# Reshaping a nanobody against a chagasin-domain protein

The target is the proteinase inhibitor I42 chagasin domain-containing protein of Peteryoungia ipomoeae.

Target sequence: MPLEPEGNFLKTVLVTDADDETLITADLGDVLLVELEENPTTGYRWELTEKGDLPLVTSGFTPPADTAPGAGGLRRFSFDADTAVEHRLIFRLQRAWERPDQFIKSFKVIVRVRDN

Starting nanobody, numbered sequentially along the chain: QVQLVETGGGLVQAGGSLRLSCATSGFIDRIYSMGWYRQAPGKERELVASIILGGIIEYADSVKGRFTISRDNAKNTISLEMNSLKPDDTAVYYCNISIKRRGLTDNWGQGTQVTVSS

Folding the sequences together gives this model.
């Protein structure tokens, strides 16, 4: 049951793989939480390549609850929506030892921060 | 001009219960957190319970299992149900709303006295 009654209360805006190439709306002061599926045993990691004026607050990896071999987890990025403009967030799934343009997947969203 | 008014304080015997309520004036936007704090004589004000970002609930360790914070979604009001009260819970209880625009601004009520006799 979400506690999203009217927009009076600031909220955590969840962004997942399903939101790729979409517009995300947040209110000034909201926290944006981006969760992307990742299997780090492959060497591939989600790297933040563009964030606009959104300050990155934290990032980290949450392993799967099930420890089955080959199971992936979630790479998480937390941002403060502190500037009421549109921001472009771009992530690339890549290996650190390869050139940046050799990524295998990208994730992009436009984040519109409203100052109501 | 956010105005907060606490109600429900009073004198109660140990083991008893009280319910505090916090009424707000007008429409309030950009609420980061709503909560209850308390201050006993000679001590610093401390967090009792809060609701953060519309869904994260925190309690002080000393009140877990005994106190419950709840929110009326339509009115942006909060309540604190206090059960199994102890003399150590004696304090002035304050309602707090933190509003975030560029930074956080705390808004406090006048406080309501809770006195727990043994």
């Amino acid at each position: 049951m979400p506690l999203e009654p009217e927009g009076n209360f600031l909220k955590t805006v969840l962004v997942t793989d399903a939101d790729d190439e979409t517009l995300i709306t947040a209110d000034l002061g909201d926290v944006l939480l981006v969760e992307l599926e990742e299997n780090p045993t492959t060497g591939y990691r989600w790297e933040l390549t563009e964030k606009g004026d959104l300050p990155l607050v934290t990032s980290g990896f949450t392993p799967p609850a099930d420890t089955a071999p080959g199971a992936g987890g979630l790479r998480r990025f937390s941002f403060d929506a502190d500037t009421a403009v549109e921001h472009r967030l771009i992530f690339r799934l890549q290996r650190a030892w390869e050139r940046p343009d050799q990524f295998i997947k990208s994730f992009k969203v436009i984040v519109r921060v409203r100052d109501n | 001009q956010v105005q907060l008014v606490e109600t429900g304080g009073g004198l109660v015997q140990a083991g008893g219960s009280l319910r505090l309520s916090c009424a707000t004036s007008g429409f309030i936007d950009r609420i980061y957190s709503m909560g209850w704090y308390r201050q006993a004589p000679g001590k610093e004000r401390e967090l009792v319970a809060s609701i953060i970002l519309g869904g994260i609930i925190e309690y002080a360790d000393s009140v877990k299992g005994r106190f419950t914070i709840s929110r009326d979604n339509a009115k942006n009001t909060i309540s604190l149900e206090m059960n199994s009260l102890k003399p150590d819970d004696t304090a002035v209880y304050y309602c707090n709303i933190s509003i975030k625009r560029r930074g956080l601004t705390d808004n406090w009520g006048q406080g309501t006295q809770v006195t727990v006799s043994s």

All structures and outcomes described here come from computation, not from laboratory measurement.

## Across the three binding loops

The first variant changes tyrosine 32 to lysine in the nanobody's CDR1, and it comes out behind in the prediction. Neither it nor the starting design can be placed reliably on the target, so no contact explains what trading a ring for a positive charge does.

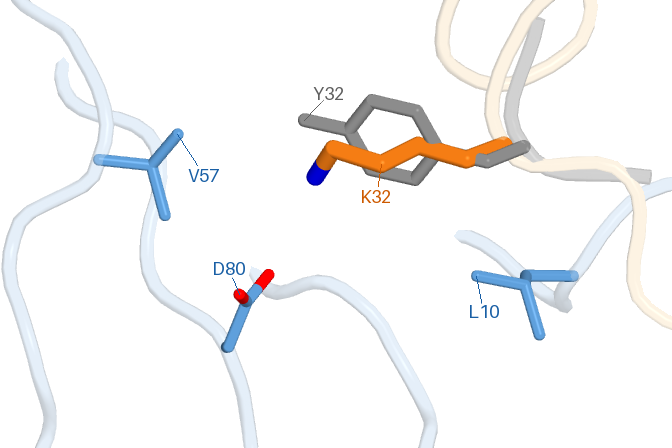
Tyrosine 32 to lysine near target Leu10, Val57 and Asp80, with the old binder laid onto the new pose, the old side chain gray, the new one orange and target residues blue. Only one of the repeated predictions is pictured each time, with dashes for its possible hydrogen bonds; only those that persist from model to model count as bonds in the text.

With isoleucine 51 to phenylalanine in CDR2 and arginine 101 to glutamate in CDR3, predicted binding is reduced. One substitution adds bulk and the other reverses a charge, but the pose stays uncertain and their effects cannot be separated.

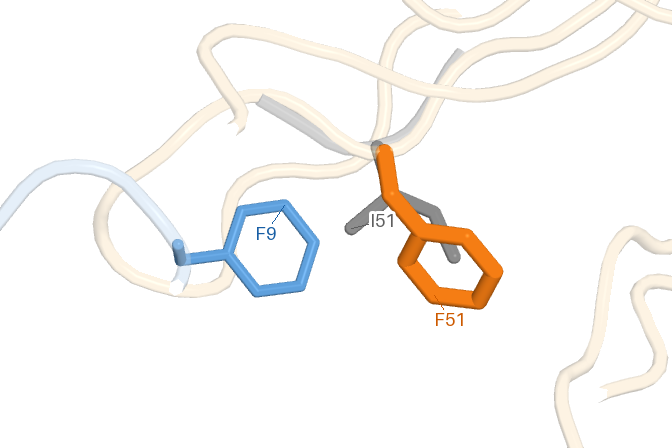
Isoleucine 51 to phenylalanine near target Phe9, with the old binder laid onto the new pose.

Changing arginine 30 to histidine in CDR1 makes the modelled interface deteriorate. Histidine is shorter and mostly uncharged, though without a dependable pose neither property can be tied to the result.

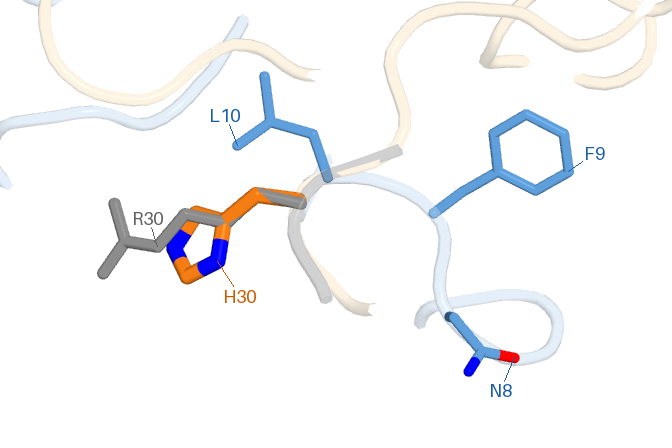
Arginine 30 to histidine near target Asn8, Phe9 and Leu10, with the old binder laid onto the new pose.

The next variant combines isoleucine 31 to valine and tyrosine 32 to arginine in CDR1 with isoleucine 51 to lysine in CDR2. It falls behind in the prediction. Two uncharged side chains become positive, and the nanobody still has no clear position on the target.

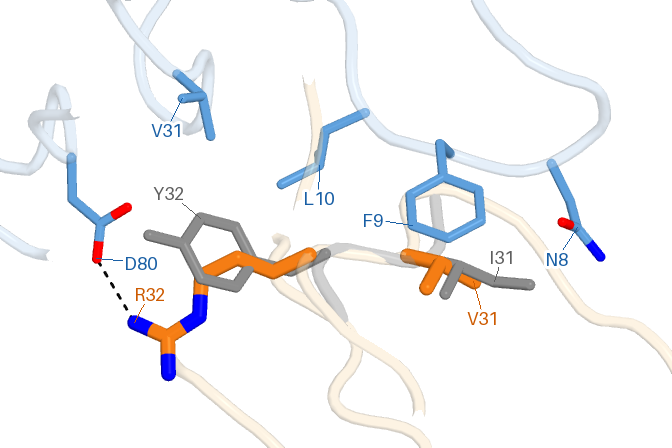
Isoleucine 31 to valine and tyrosine 32 to arginine near target Asn8, Phe9, Leu10, Val31 and Asp80, with the old binder laid onto the new pose.

Leucine 53 to alanine, in CDR2, also reduces predicted binding. It trims away hydrophobic surface, and the docking remains too uncertain to show why that matters.

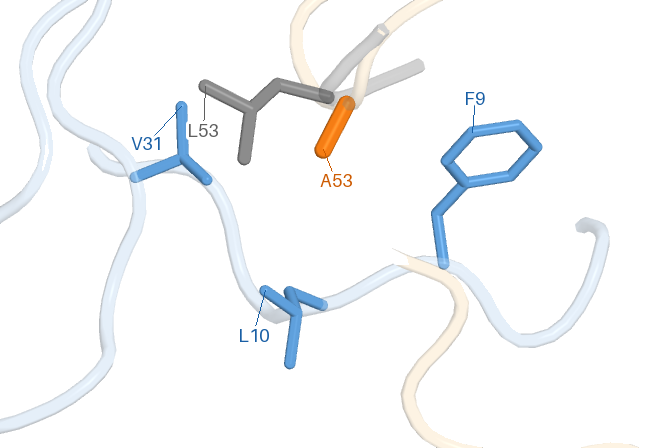
Leucine 53 to alanine near target Phe9, Leu10 and Val31, with the old binder laid onto the new pose.

When serine 33 to phenylalanine in CDR1 is paired with lysine 100 to tryptophan in CDR3, the modelled interface deteriorates. Aromatic rings can bury a large surface, but these bring no settled binding mode.

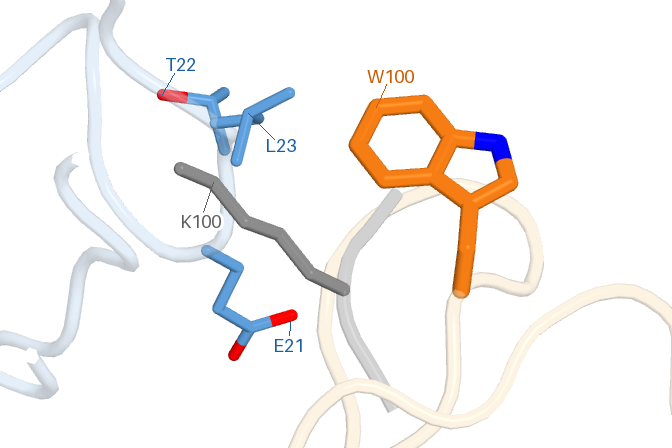
Lysine 100 to tryptophan near target Glu21, Thr22 and Leu23, with the old binder laid onto the new pose.

Tyrosine 32 to phenylalanine comes out behind in the prediction as well. This CDR1 substitution removes only a hydroxyl group and leaves the pose unresolved. The starting design remains the current lead.

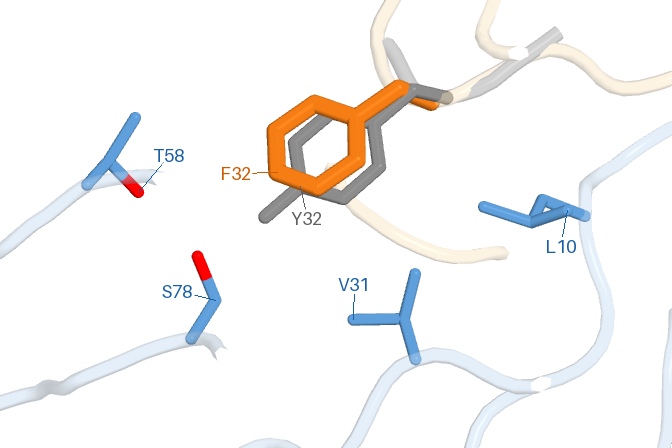
Tyrosine 32 to phenylalanine near target Leu10, Val31, Thr58 and Ser78, with the old binder laid onto the new pose.

Isoleucine 28 to valine and tyrosine 32 to arginine in CDR1 are then made together with glycine 54 to aspartate in CDR2. Predicted binding is improved, and all three are carried forward in the current lead.

The nanobody now has a credible pose. Its Val28 forms a main-chain hydrogen bond with target Asn8, its Arg32 makes a salt bridge to target Asp80, and its Asp54 rests against target Lys11. The new charges plausibly complement these neighbours. No single substitution can take the credit, however, and Arg32 has already appeared in a losing combination.

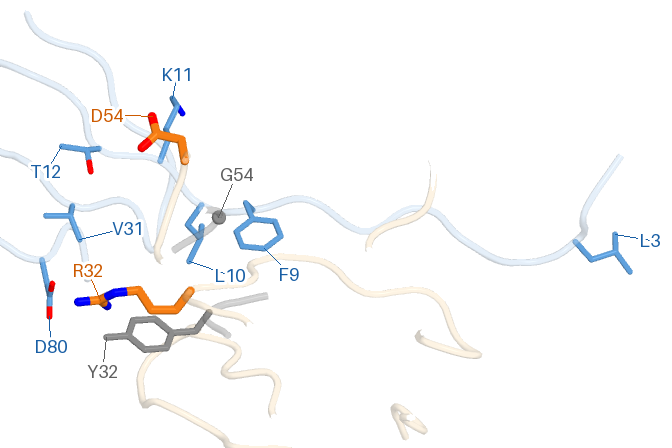
Tyrosine 32 to arginine and glycine 54 to aspartate, with target Leu3, Phe9, Leu10, Lys11, Thr12, Val31 and Asp80.

## CDR1 and the target's N-terminal loop

Valine 28 to alanine and isoleucine 31 to threonine in CDR1, with aspartate 54 to glutamate in CDR2, put the next variant far behind in the prediction. The pose is no longer reliable.

In the current lead, nanobody Ile31 lies against target Gly7, Asn8 and Phe9, and its main chain hydrogen-bonds to those of Asn8 and Leu10. Threonine keeps the branched shape but brings a hydroxyl toward the phenylalanine ring. That may be unfavorable, as may shrinking Val28 or lengthening the acid beside target Lys11.

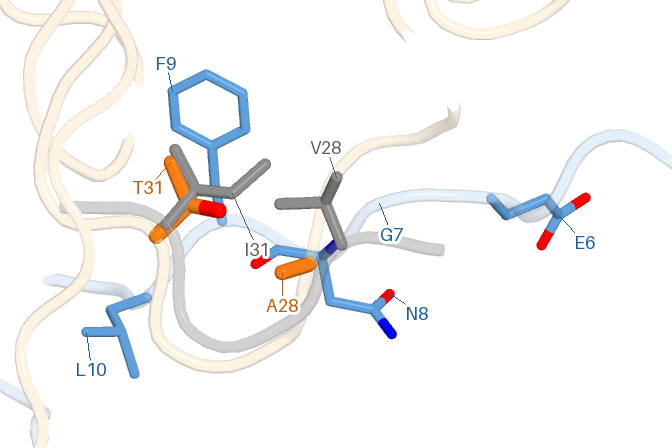
Isoleucine 31 to threonine and valine 28 to alanine, laid onto the earlier design's pose, with target Glu6, Gly7, Asn8, Phe9 and Leu10.

Another variant makes glycine 26 to phenylalanine and isoleucine 31 to leucine in CDR1, plus lysine 100 to asparagine in CDR3. The modelled interface deteriorates sharply, and the docking again becomes uncertain.

Nanobody Lys100 lies along target Leu10 and forms salt bridges with Asp80 and Asp82, which neutral asparagine cannot do. Leucine moves the branch point at position 31 and may fit the loop less well. Gly26 has no consistent target contact, although replacing glycine can alter a loop's shape. Any of the three could contribute.

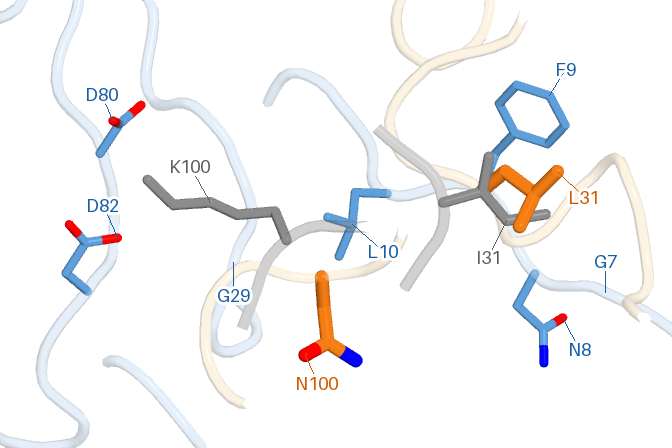
Lysine 100 to asparagine and isoleucine 31 to leucine, laid onto the earlier design's pose, with target Gly7, Asn8, Phe9, Leu10, Gly29, Asp80 and Asp82.

Predicted binding is reduced when CDR1 receives aspartate 29 to arginine, arginine 32 to tyrosine and serine 33 to phenylalanine. This variant also lacks a trustworthy pose. Nanobody Asp29 and Ser33 only graze target Asn8 and Phe9, respectively, whereas Arg32 pairs with target Asp80. Losing that salt bridge is a plausible cause, though the added bulk at 29 and 33 could matter too.

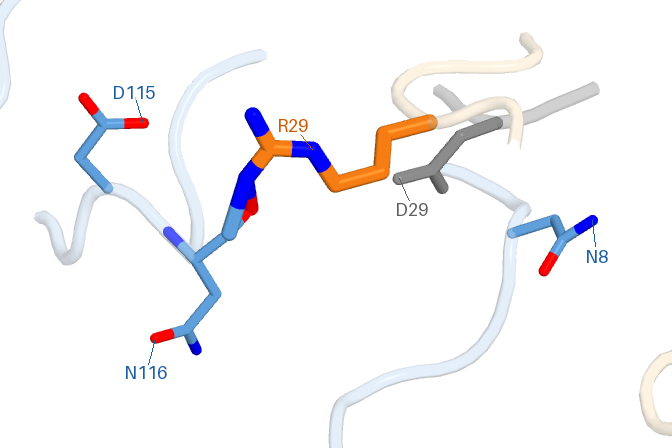
Aspartate 29 to arginine, with target Asn8, Asp115 and Asn116.

Isoleucine 31 to valine, alone in CDR1, leaves predicted binding essentially unchanged. Valine gives up the contact with target Gly7 but still meets Asn8 and Phe9, and the main-chain bonds to Asn8 and Leu10 persist. Nanobody Val28 keeps a hydrogen bond to Asn8, though no longer to its main chain. The missing carbon seems dispensable, but the substitution is not carried forward.

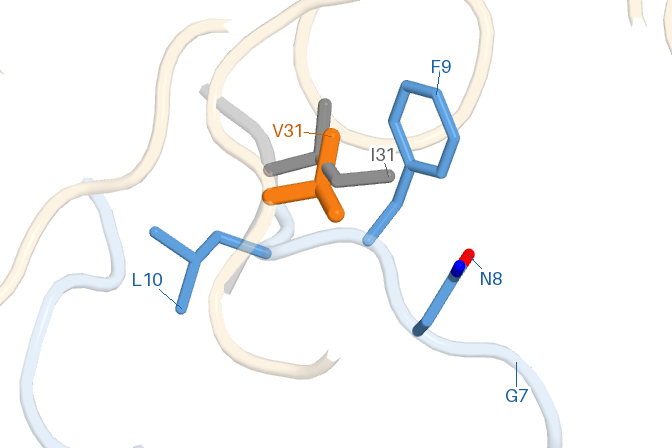
Isoleucine 31 to valine, with target Gly7, Asn8, Phe9 and Leu10.

## CDR2, the other loops and the target's strands

With leucine 53 to glycine and glycine 55 to arginine in CDR2, the modelled interface improves, and this variant becomes the current lead.

Nanobody Leu53 had pressed against target Leu10, Lys11 and Val31, while glycine only brushes that area. Position 55, previously without a stable partner, now lays arginine against target Thr12 and Leu14. The pose shifts, so that nanobody Asp54 hydrogen-bonds to both the side chain and main chain of Thr12, and nanobody Arg30 loses a salt bridge to target Asp115.

Moving the glycine may let CDR2 settle against the strand. Since alanine at 53 did not help the starting design, small size alone is not an established explanation.

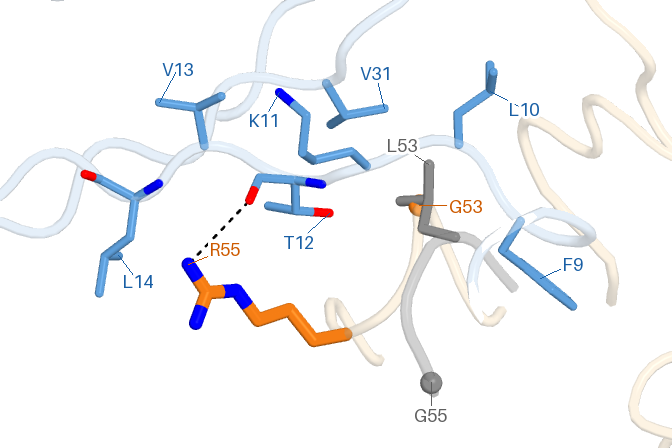
Leucine 53 to glycine and glycine 55 to arginine, with target Phe9, Leu10, Lys11, Thr12, Val13, Leu14 and Val31.

Isoleucine 31 to valine returns in CDR1, and this time it comes out ahead in the prediction and is kept. Its own contacts do not explain the gain, since both residues touch target Asn8 and Phe9 and bond to the main chain of Asn8 and Leu10. Elsewhere, nanobody Lys100 gains a hydrogen bond to the backbone of target Gly29. The smaller side chain may suit the shifted pose, so a neutral substitution can be worth retesting after its surroundings change.

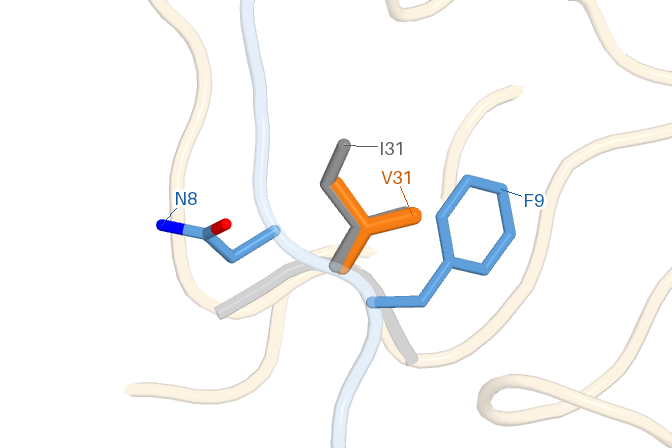
Isoleucine 31 to valine, with target Asn8 and Phe9.

Valine 31 to glutamate in CDR1, together with isoleucine 52 to leucine and arginine 55 to tyrosine in CDR2, greatly reduces predicted binding. No dependable pose remains. Glutamate would put a charge where valine meets target Phe9, which is probably costly. The variant also reshapes the side chains that touch target Val57 (from position 52) and Thr12 (from position 55), so the cause is not isolated.

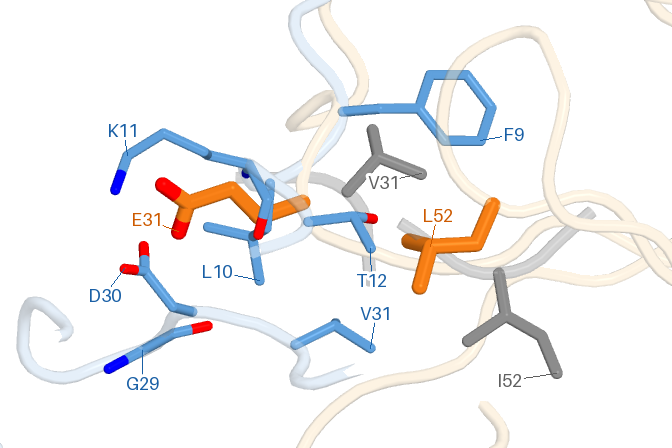
Valine 31 to glutamate and isoleucine 52 to leucine, laid onto the earlier design's pose, with target Phe9, Leu10, Lys11, Thr12, Gly29, Asp30 and Val31.

After isoleucine 56 to serine in CDR2, the modelled interface deteriorates. Isoleucine sits against target Thr12 and Leu33, while serine makes only glancing contact with Leu33, Arg76 and Ser78. The bond from nanobody Lys100 to target Gly29 also disappears. As this substitution is made alone, it gives good reason to infer that the strand surface here prefers a larger, hydrophobic partner.

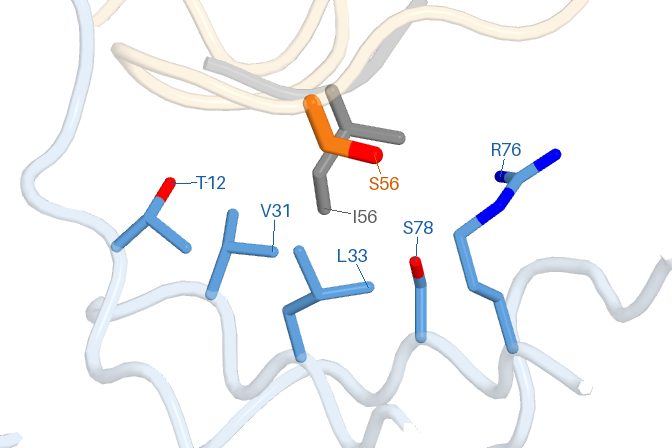
Isoleucine 56 to serine, with target Thr12, Val31, Leu33, Arg76 and Ser78.

Glutamate 58 to tyrosine in CDR2 and lysine 100 to arginine in CDR3 come out ahead in the prediction, and both are kept.

Tyrosine stays against target Thr58 but loses glutamate's hydrogen bond to it. Arginine retains the contact with target Leu10 and the salt bridge to Asp80, while giving up Asp82 and Gly29. Meanwhile, nanobody Arg32 gains contact with target Val31, nanobody Ile52 reaches target Thr58, and framework Lys64 hydrogen-bonds to the backbone of target Phe61. Closer packing across the strands may outweigh the lost polar bonds, but the two substitutions cannot be judged separately.

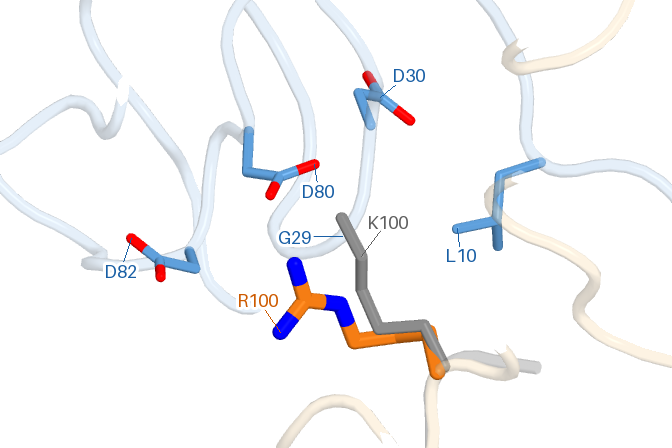
Lysine 100 to arginine, with target Leu10, Gly29, Asp30, Asp80 and Asp82.

## The interface as a whole

That last variant is the best overall. It comes out far ahead of the start in the prediction, with moderate confidence in its modelled interface. Its substitutions give it Val28, Val31, Arg32, Gly53, Asp54, Arg55, Tyr58 and Arg100.

Final nanobody: QVQLVETGGGLVQAGGSLRLSCATSGFVDRVRSMGWYRQAPGKERELVASIIGDRIIYYADSVKGRFTISRDNAKNTISLEMNSLKPDDTAVYYCNISIRRRGLTDNWGQGTQVTVSS

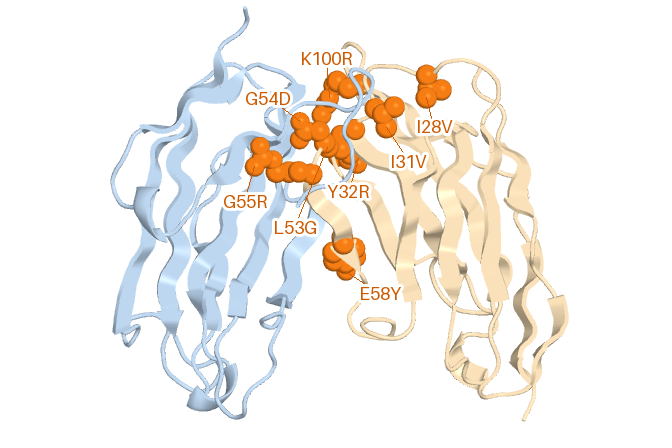
The whole final complex, with the target pale blue, the binder pale orange and side chains that differ from the start as orange spheres.

The predictions favor a binder that holds the target's N-terminal loop while covering the nearby strands. Nanobody Arg30 and Val31 form main-chain bonds with that loop at Asn8, and Val31 also at Leu10. Position 31 suits a compact, branched hydrophobic residue, which joins nanobody Met34 and Ile51 around target Phe9. Framework Arg71 and Asn73 add hydrogen bonds to the same loop, although they were never varied.

On the strands, the predictions favor positive side chains at nanobody positions 32 and 100, facing target Asp80, and hydrophobic ones at 52 and 56, against target Val31, Val57 and Leu33. Aspartate at 54 supplies hydrogen bonds to target Thr12. Gly53 with Arg55, and Tyr58 with Arg100, are supported only as pairs.

The clearest thing to avoid is a small polar residue such as serine at 56. Polar or charged side chains at 31, and loss of the positive charge at 32 or 100, also accompany weaker predicted binding, though only in variants that carry other substitutions too.